# Nanobody replacements against a phosphotyrosine protein phosphatase I domain

The target is a phosphotyrosine protein phosphatase I domain-containing protein from Candidatus Cloacimonas sp.

Target sequence: MKKVLIICTGNSCRSIMAEAIINHFLKKQWQAFSAGTHPSHVHPYAIKALQELGTEVQGLRSKSISEFWDSEDLDLVVTVCDSAKENCPIFHKPIPRVHMSFEDPVRYGALDFEEAMQGFRKVRADIVARLLPMLQAYEH

Starting nanobody, numbered sequentially: EVQLVESGGGLVQAGGSLGLSCSASGLTSSILQTGWYRQAPGKQREFVARIFIDGSTDYADTVKGRFTISRDNAKNTVYLQMNSLKPEDTAVYYCSSLTIFADDYWGQGTLVTVSS

Co-folded model of the target and the binder:
């Protein structure tokens, strides 16, 4: 089983959703973690979007990349926003990196609940459609 | 946008075997998992088995070791091989797929009757 770290800025939406989705749908091949360059809080609409897929949401938390500095067993790092790509530090050991940008769903958070959820669902679907096939096809 | 058609149901003697098929059409590339559920008369629908896009599988405890779920991606078809059938396996069996949009699609069901 391979280990992947998904990095965004706040670790509130995109990387949180990616962690849960990978651990639910690709559990044969991957164990996923997520972190932020400036961690904040897990967004409640990200949680609701994950619950709609039946994914486990217990234990999800926003956390700093610093929790992974000394990791020796990560096989892949994925940055999911442009700020994280630019600000992701070099880990102690060389780890392959991939960049796959997704829209920040926080922009939808000021909308009425149903409209906001449509935005979060759109970003969730983009994560599923693009990130999962890349990981499934990942050789190593 | 996904359509599911079950087939393979019928009458079988206790201890026998039966294979079910779930054929998918439409936007099949959007499917994340496909599962089988069953509902006996007067009971709630219950989970039987599911297969995820990575090929990993889950089974209800009541069917482990007797039922096997598998998938043929070229045919967009998911199978449920049911062995060592018991009268309590009598139910309408439904195929269900979850898509990347979190939509659940269901077939219309196929009846399996296990006689003693």

Every structure and outcome here comes from a model's prediction, and none is a laboratory measurement.

## Step 1: Gly55 to Lys and Phe101 to Ile

How does the starting nanobody, the first reference, respond to Gly55 to Lys in CDR2 with Phe101 to Ile in CDR3?

Result: The pair is predicted to be harmful. In the reference, Gly55 grazes target Lys28 and Phe101 rests on target Ala125, but the variant cannot be placed reliably. Repulsion between lysines or loss of the flat ring could be responsible.

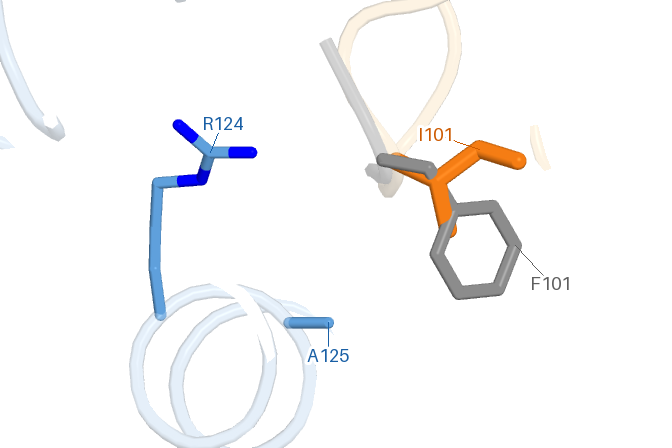
Phe101 to Ile near target Arg124 and Ala125, with the old side chain gray, the new one orange and target residues blue. The close-ups each come from a single predicted structure, whose polar contacts are dashed; only those that persist from model to model count as bonds in the text.

## Step 2: Leu98 to Met and Ala102 to Tyr

What comes of two CDR3 replacements, Leu98 to Met and Ala102 to Tyr?

Result: Predicted affinity decreases sharply. Leu98 lies against target Phe25 and Leu53, and Ala102 against target Glu52 and Leu53. The variant has no dependable binding position. Tyrosine may be too bulky for alanine's space, though methionine could share the blame.

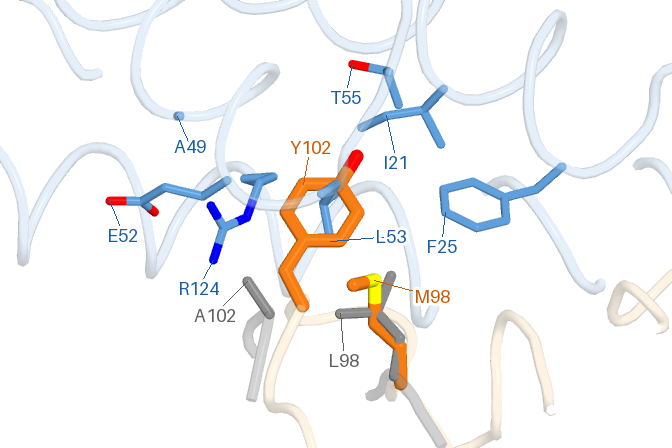
Leu98 to Met and Ala102 to Tyr, overlaid on the reference pose near target Phe25, Glu52 and Leu53.

## Step 3: Phe52 to Asp and Asp58 to Ser

How does CDR2 take Phe52 to Asp together with Asp58 to Ser?

Result: The variant is less likely to bind, by the model. Phe52 contacts target His24, Phe25 and Lys27, while Asp58 forms a salt bridge with that same lysine. Removing both the ring and this charge pair leaves the placement uncertain, and either loss could matter.

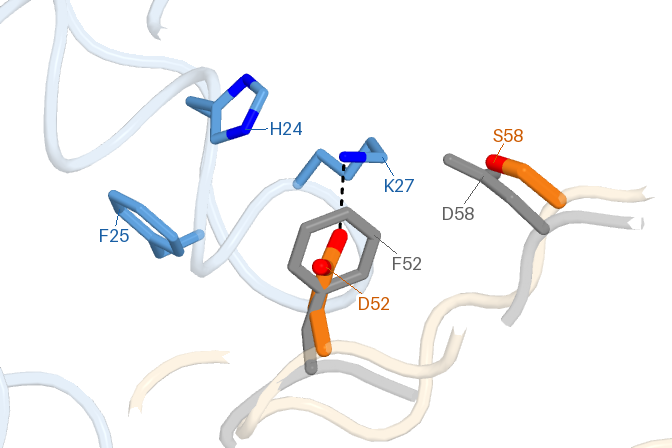
Phe52 to Asp and Asp58 to Ser beside target His24, Phe25 and Lys27.

## Step 4: Leu32 to Tyr

What does Leu32 to Tyr do in CDR1?

Result: The predicted effect is strongly negative. Leu32 touches the hydrophobic target residues Phe25 and Val128, whereas the tyrosine variant finds no convincing fit. A longer, rigid side chain with a polar tip probably suits this greasy spot poorly.

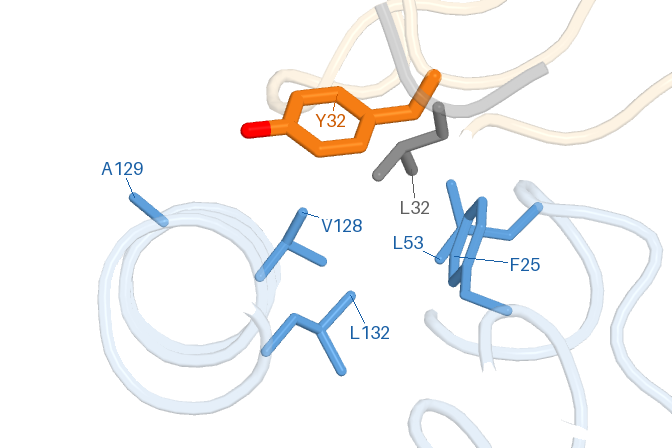
Leu32 to Tyr among target Phe25, Leu53, Val128 and Leu132.

## Step 5: Phe52 to Trp

How does the design fare with Phe52 to Trp in CDR2?

Result: It is a much poorer predicted binder. Phenylalanine nestles against target His24, Phe25 and Lys27, but with tryptophan the model cannot settle on an arrangement. Being aromatic seems insufficient here, perhaps because the double ring is the wrong size and shape.

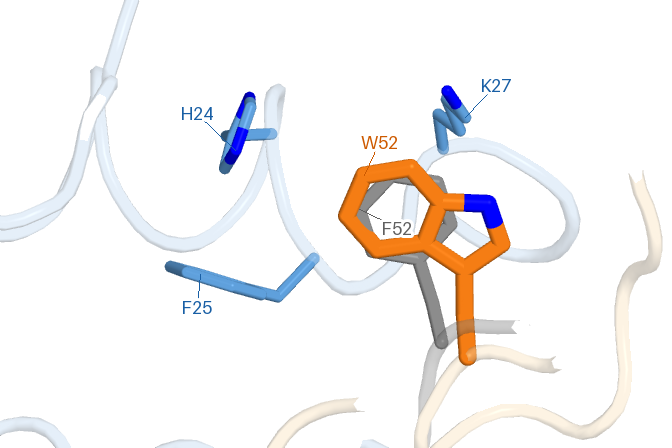
Phe52 to Trp next to target His24, Phe25 and Lys27.

## Step 6: Ile100 to Glu

What follows from Ile100 to Glu in CDR3?

Result: The replacement is predicted to be harmless but no clear help, so the reference stands. Glutamate keeps isoleucine's contact with target Val128, and binder Ile53 gains one with target Phe25. The position may be open enough for glutamate's carbons to touch the valine while its charge stays in water.

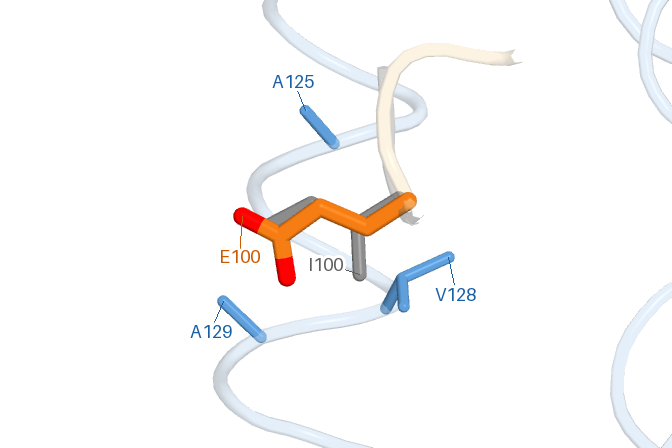
Ile100 to Glu near target Ala125, Val128 and Ala129.

## Step 7: Ala102 to Val

What is the effect of Ala102 to Val in CDR3?

Result: It is predicted to be very harmful. Alanine sits against target Glu52 and Leu53, and the valine variant has no trustworthy placement. That two extra methyl groups do this suggests a tight space, consistent with the tyrosine-containing variant in step 2.

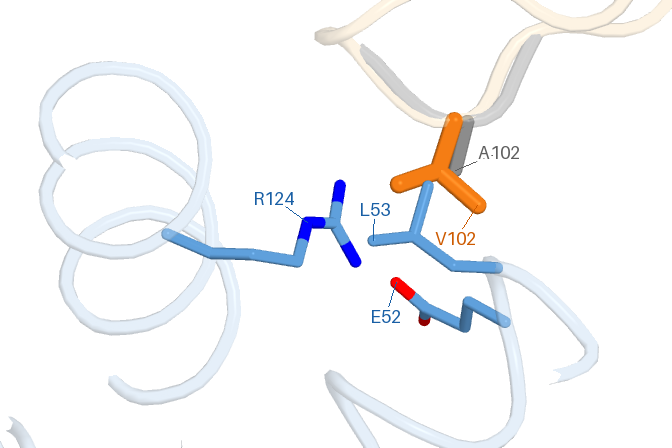
Ala102 to Val, overlaid on the reference pose near target Glu52, Leu53 and Arg124.

## Step 8: Ile100 to Met

Where does Ile100 to Met in CDR3 lead?

Result: Predicted affinity increases, and this variant becomes the reference. Isoleucine reaches only target Val128, while methionine also reaches Ala125 and Ala129. Its flexible, nonpolar chain plausibly spreads along this hydrophobic helix face better than branched isoleucine or charged glutamate. Elsewhere, binder Asp54 gains contact with target Lys28, and binder Ala102 loses target Leu53.

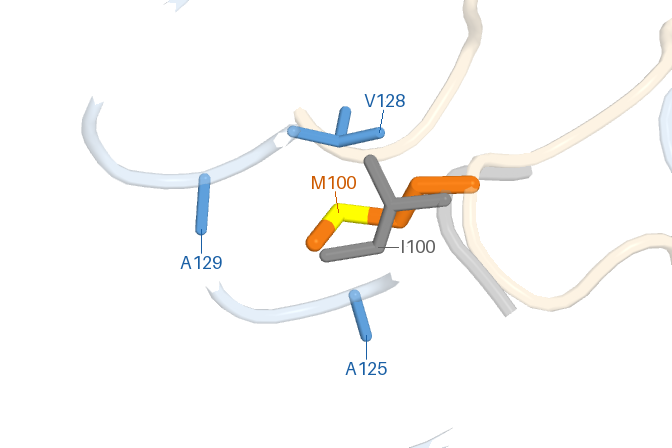
Ile100 to Met alongside target Ala125, Val128 and Ala129.

## Step 9: Ile53 to Ser

With Met100 in place, what does Ile53 to Ser do in CDR2?

Result: By the model, the nanobody is far less likely to bind. Ile53 leans on target Leu26, and with serine the binding position becomes unclear. A small, polar side chain presumably cannot supply the hydrophobic cover that isoleucine gives.

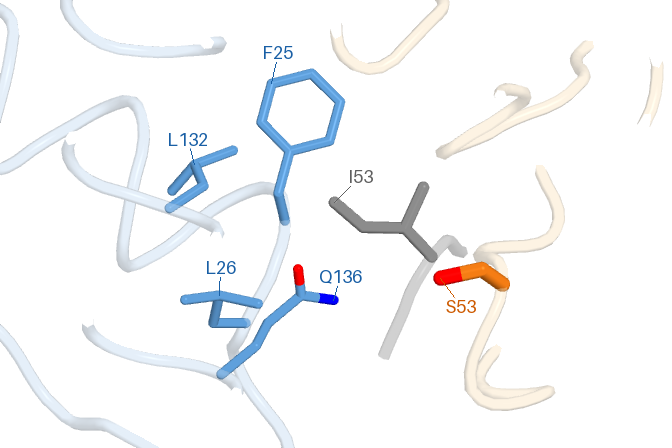
Ile53 to Ser near target Phe25, Leu26, Leu132 and Gln136.

## Step 10: Asp54 to Gly

What happens with Asp54 to Gly in CDR2?

Result: The predicted effect is positive, and Gly54 joins Met100 in the reference. Aspartate touches target Leu26 and Lys28 and hydrogen-bonds to the backbone of Lys27 and Lys28. Glycine gives these up for a backbone-to-backbone hydrogen bond with target Phe25, while binder Ile53 loses target Leu26. Glycine's small size and flexibility may let the loop settle more comfortably, despite the lost contacts.

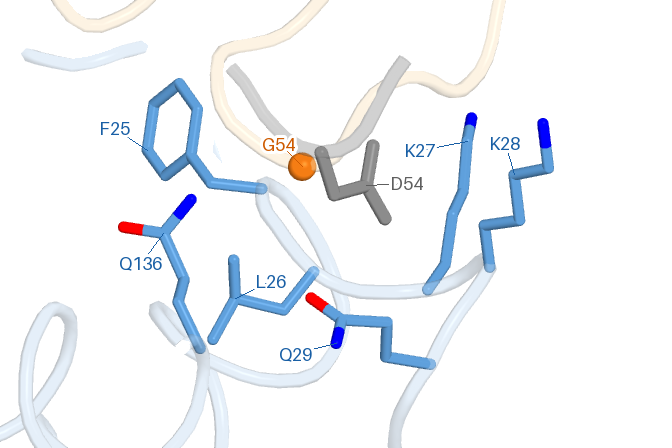
Asp54 to Gly beside target Phe25, Leu26, Lys27 and Lys28.

## Step 11: Ser30 to Thr and Ser56 to Gly

How do Ser30 to Thr in CDR1 and Ser56 to Gly in CDR2 work together?

Result: The pair is predicted to be helpful, and both enter the reference. Neither residue at position 30 holds a steady target contact. Ser56 touches target Lys27, whereas Gly56 only brushes Lys28. Binder Leu98 regains target Phe25, and binder Leu32 loses target Val128. These shifts do not clearly explain the gain, and neither replacement can be credited alone.

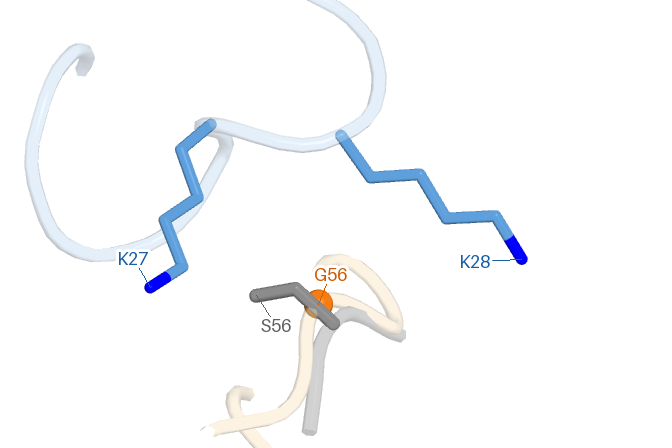
Ser56 to Gly near target Lys27 and Lys28.

## Step 12: Phe52 to Ser and Phe101 to Tyr

What about Phe52 to Ser in CDR2 combined with Phe101 to Tyr in CDR3?

Result: This variant is a poorer predicted binder. Ser52 touches target Phe25 and hydrogen-bonds to its backbone, but lacks phenylalanine's contacts with His24 and Lys27. Tyr101 only skims target Arg124 and Ala125, where Phe101 rests on Ala125. Binder Gln33 gains contact with target Phe25. The new interactions apparently do not repay the losses, though this step cannot separate the two replacements.

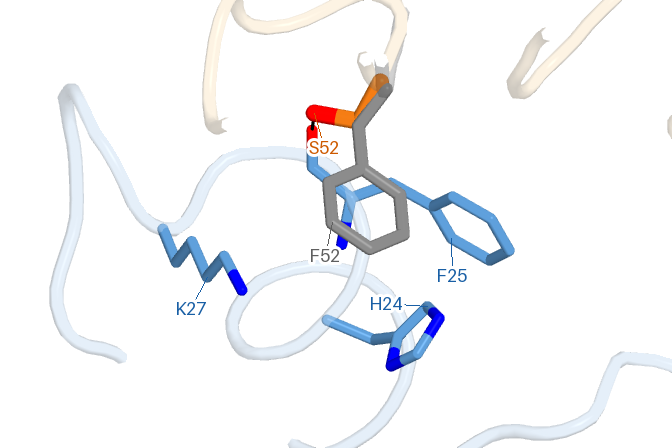
Phe52 to Ser next to target His24, Phe25 and Lys27.

## Step 13: Leu32 to Tyr

How does Leu32 to Tyr in CDR1 behave in the current reference?

Result: Predicted affinity decreases steeply. Leu32 now lies against target Phe25 and Leu53, and tyrosine again leaves the model without a reliable fit. The same outcome in two backgrounds supports the idea that this spot needs a compact hydrophobic residue.

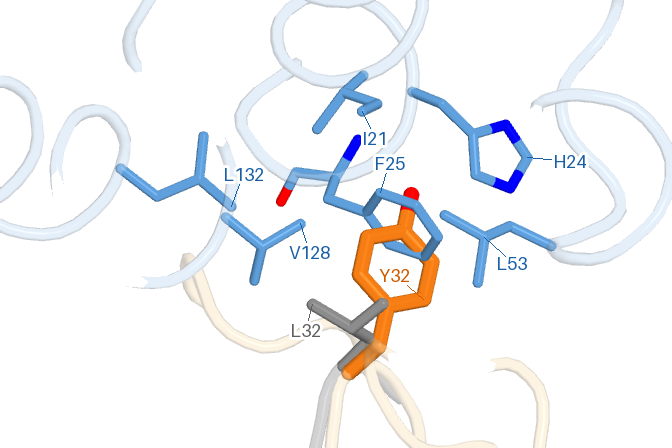
Leu32 to Tyr, overlaid on the reference pose near target Phe25, Leu53 and Val128.

## Step 14: Thr28 to Val

What does Thr28 to Val in CDR1 bring?

Result: The predicted effect is neutral, and Thr28 stays. Neither of these similarly shaped residues steadily touches the target, which may be why exchanging a hydroxyl for a methyl matters little. Binder Leu32 regains target Val128, while binder Phe101 loses target Ala125.

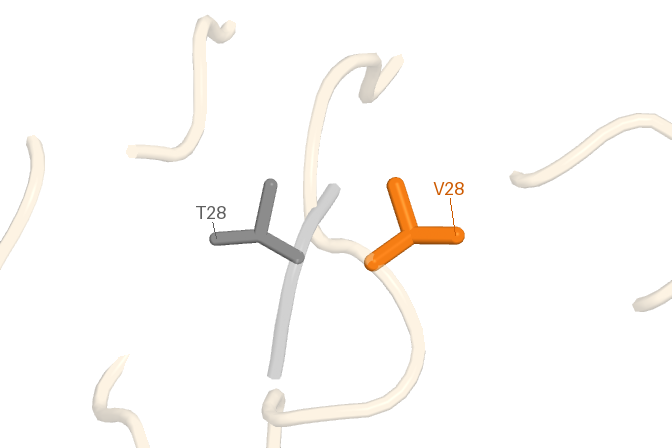
Thr28 to Val, with the reference binder overlaid on the new pose and no target residue close enough to draw.

## Step 15: Phe101 to Tyr

What does Phe101 to Tyr in CDR3 do alone?

Result: Predicted affinity is essentially unchanged, so Phe101 stays. Either ring rests on target Ala125, and the added hydroxyl seems to be tolerated. This points to Phe52 to Ser as the likelier cause of the decline in step 12.

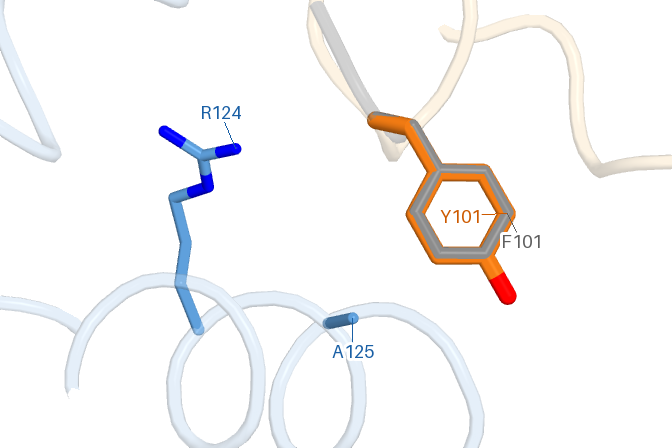
Phe101 to Tyr beside target Arg124 and Ala125.

## The final design

The best design is the step 11 reference, carrying Ser30 to Thr, Asp54 to Gly, Ser56 to Gly and Ile100 to Met. It is a far better predicted binder than the start, with a confidently modelled interface.

Final nanobody: EVQLVESGGGLVQAGGSLGLSCSASGLTSTILQTGWYRQAPGKQREFVARIFIGGGTDYADTVKGRFTISRDNAKNTVYLQMNSLKPEDTAVYYCSSLTMFADDYWGQGTLVTVSS

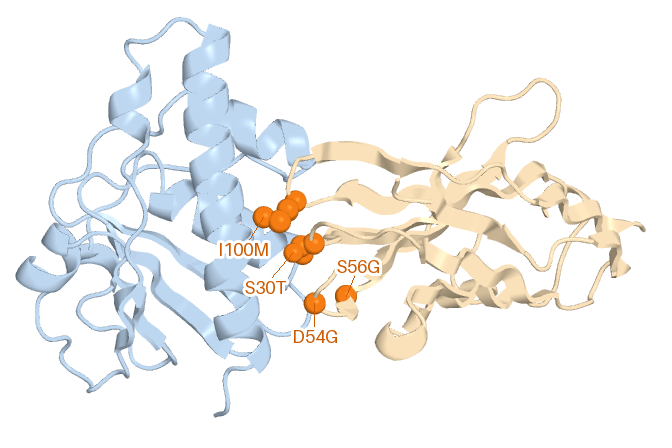
The final complex, with the target pale blue, the binder pale orange and side chains that differ from the start as orange spheres.

## What this target wants from a binder

The predictions favor hydrophobic cover around target Phe25, supplied by binder Leu32, Phe52, Ile53 and Leu98, with both leucines also meeting target Leu53. Along target Ala125, Val128 and Ala129, they favor a flexible, nonpolar methionine at binder position 100. Next to it, position 101 accepts phenylalanine or tyrosine, while position 102 does best with a small alanine against target Glu52.

In CDR2, they favor glycine at 54, whose backbone hydrogen-bonds to target Phe25. The Ile53 backbone bonds to target Gln136, and Asp58 pairs with target Lys27, although that salt bridge is never tested alone. Thr30 and Gly56 are supported only as a pair.

The predictions argue against extra bulk at binder positions 32, 52 and 102, against serine at 53, and probably against small polar residues at 52.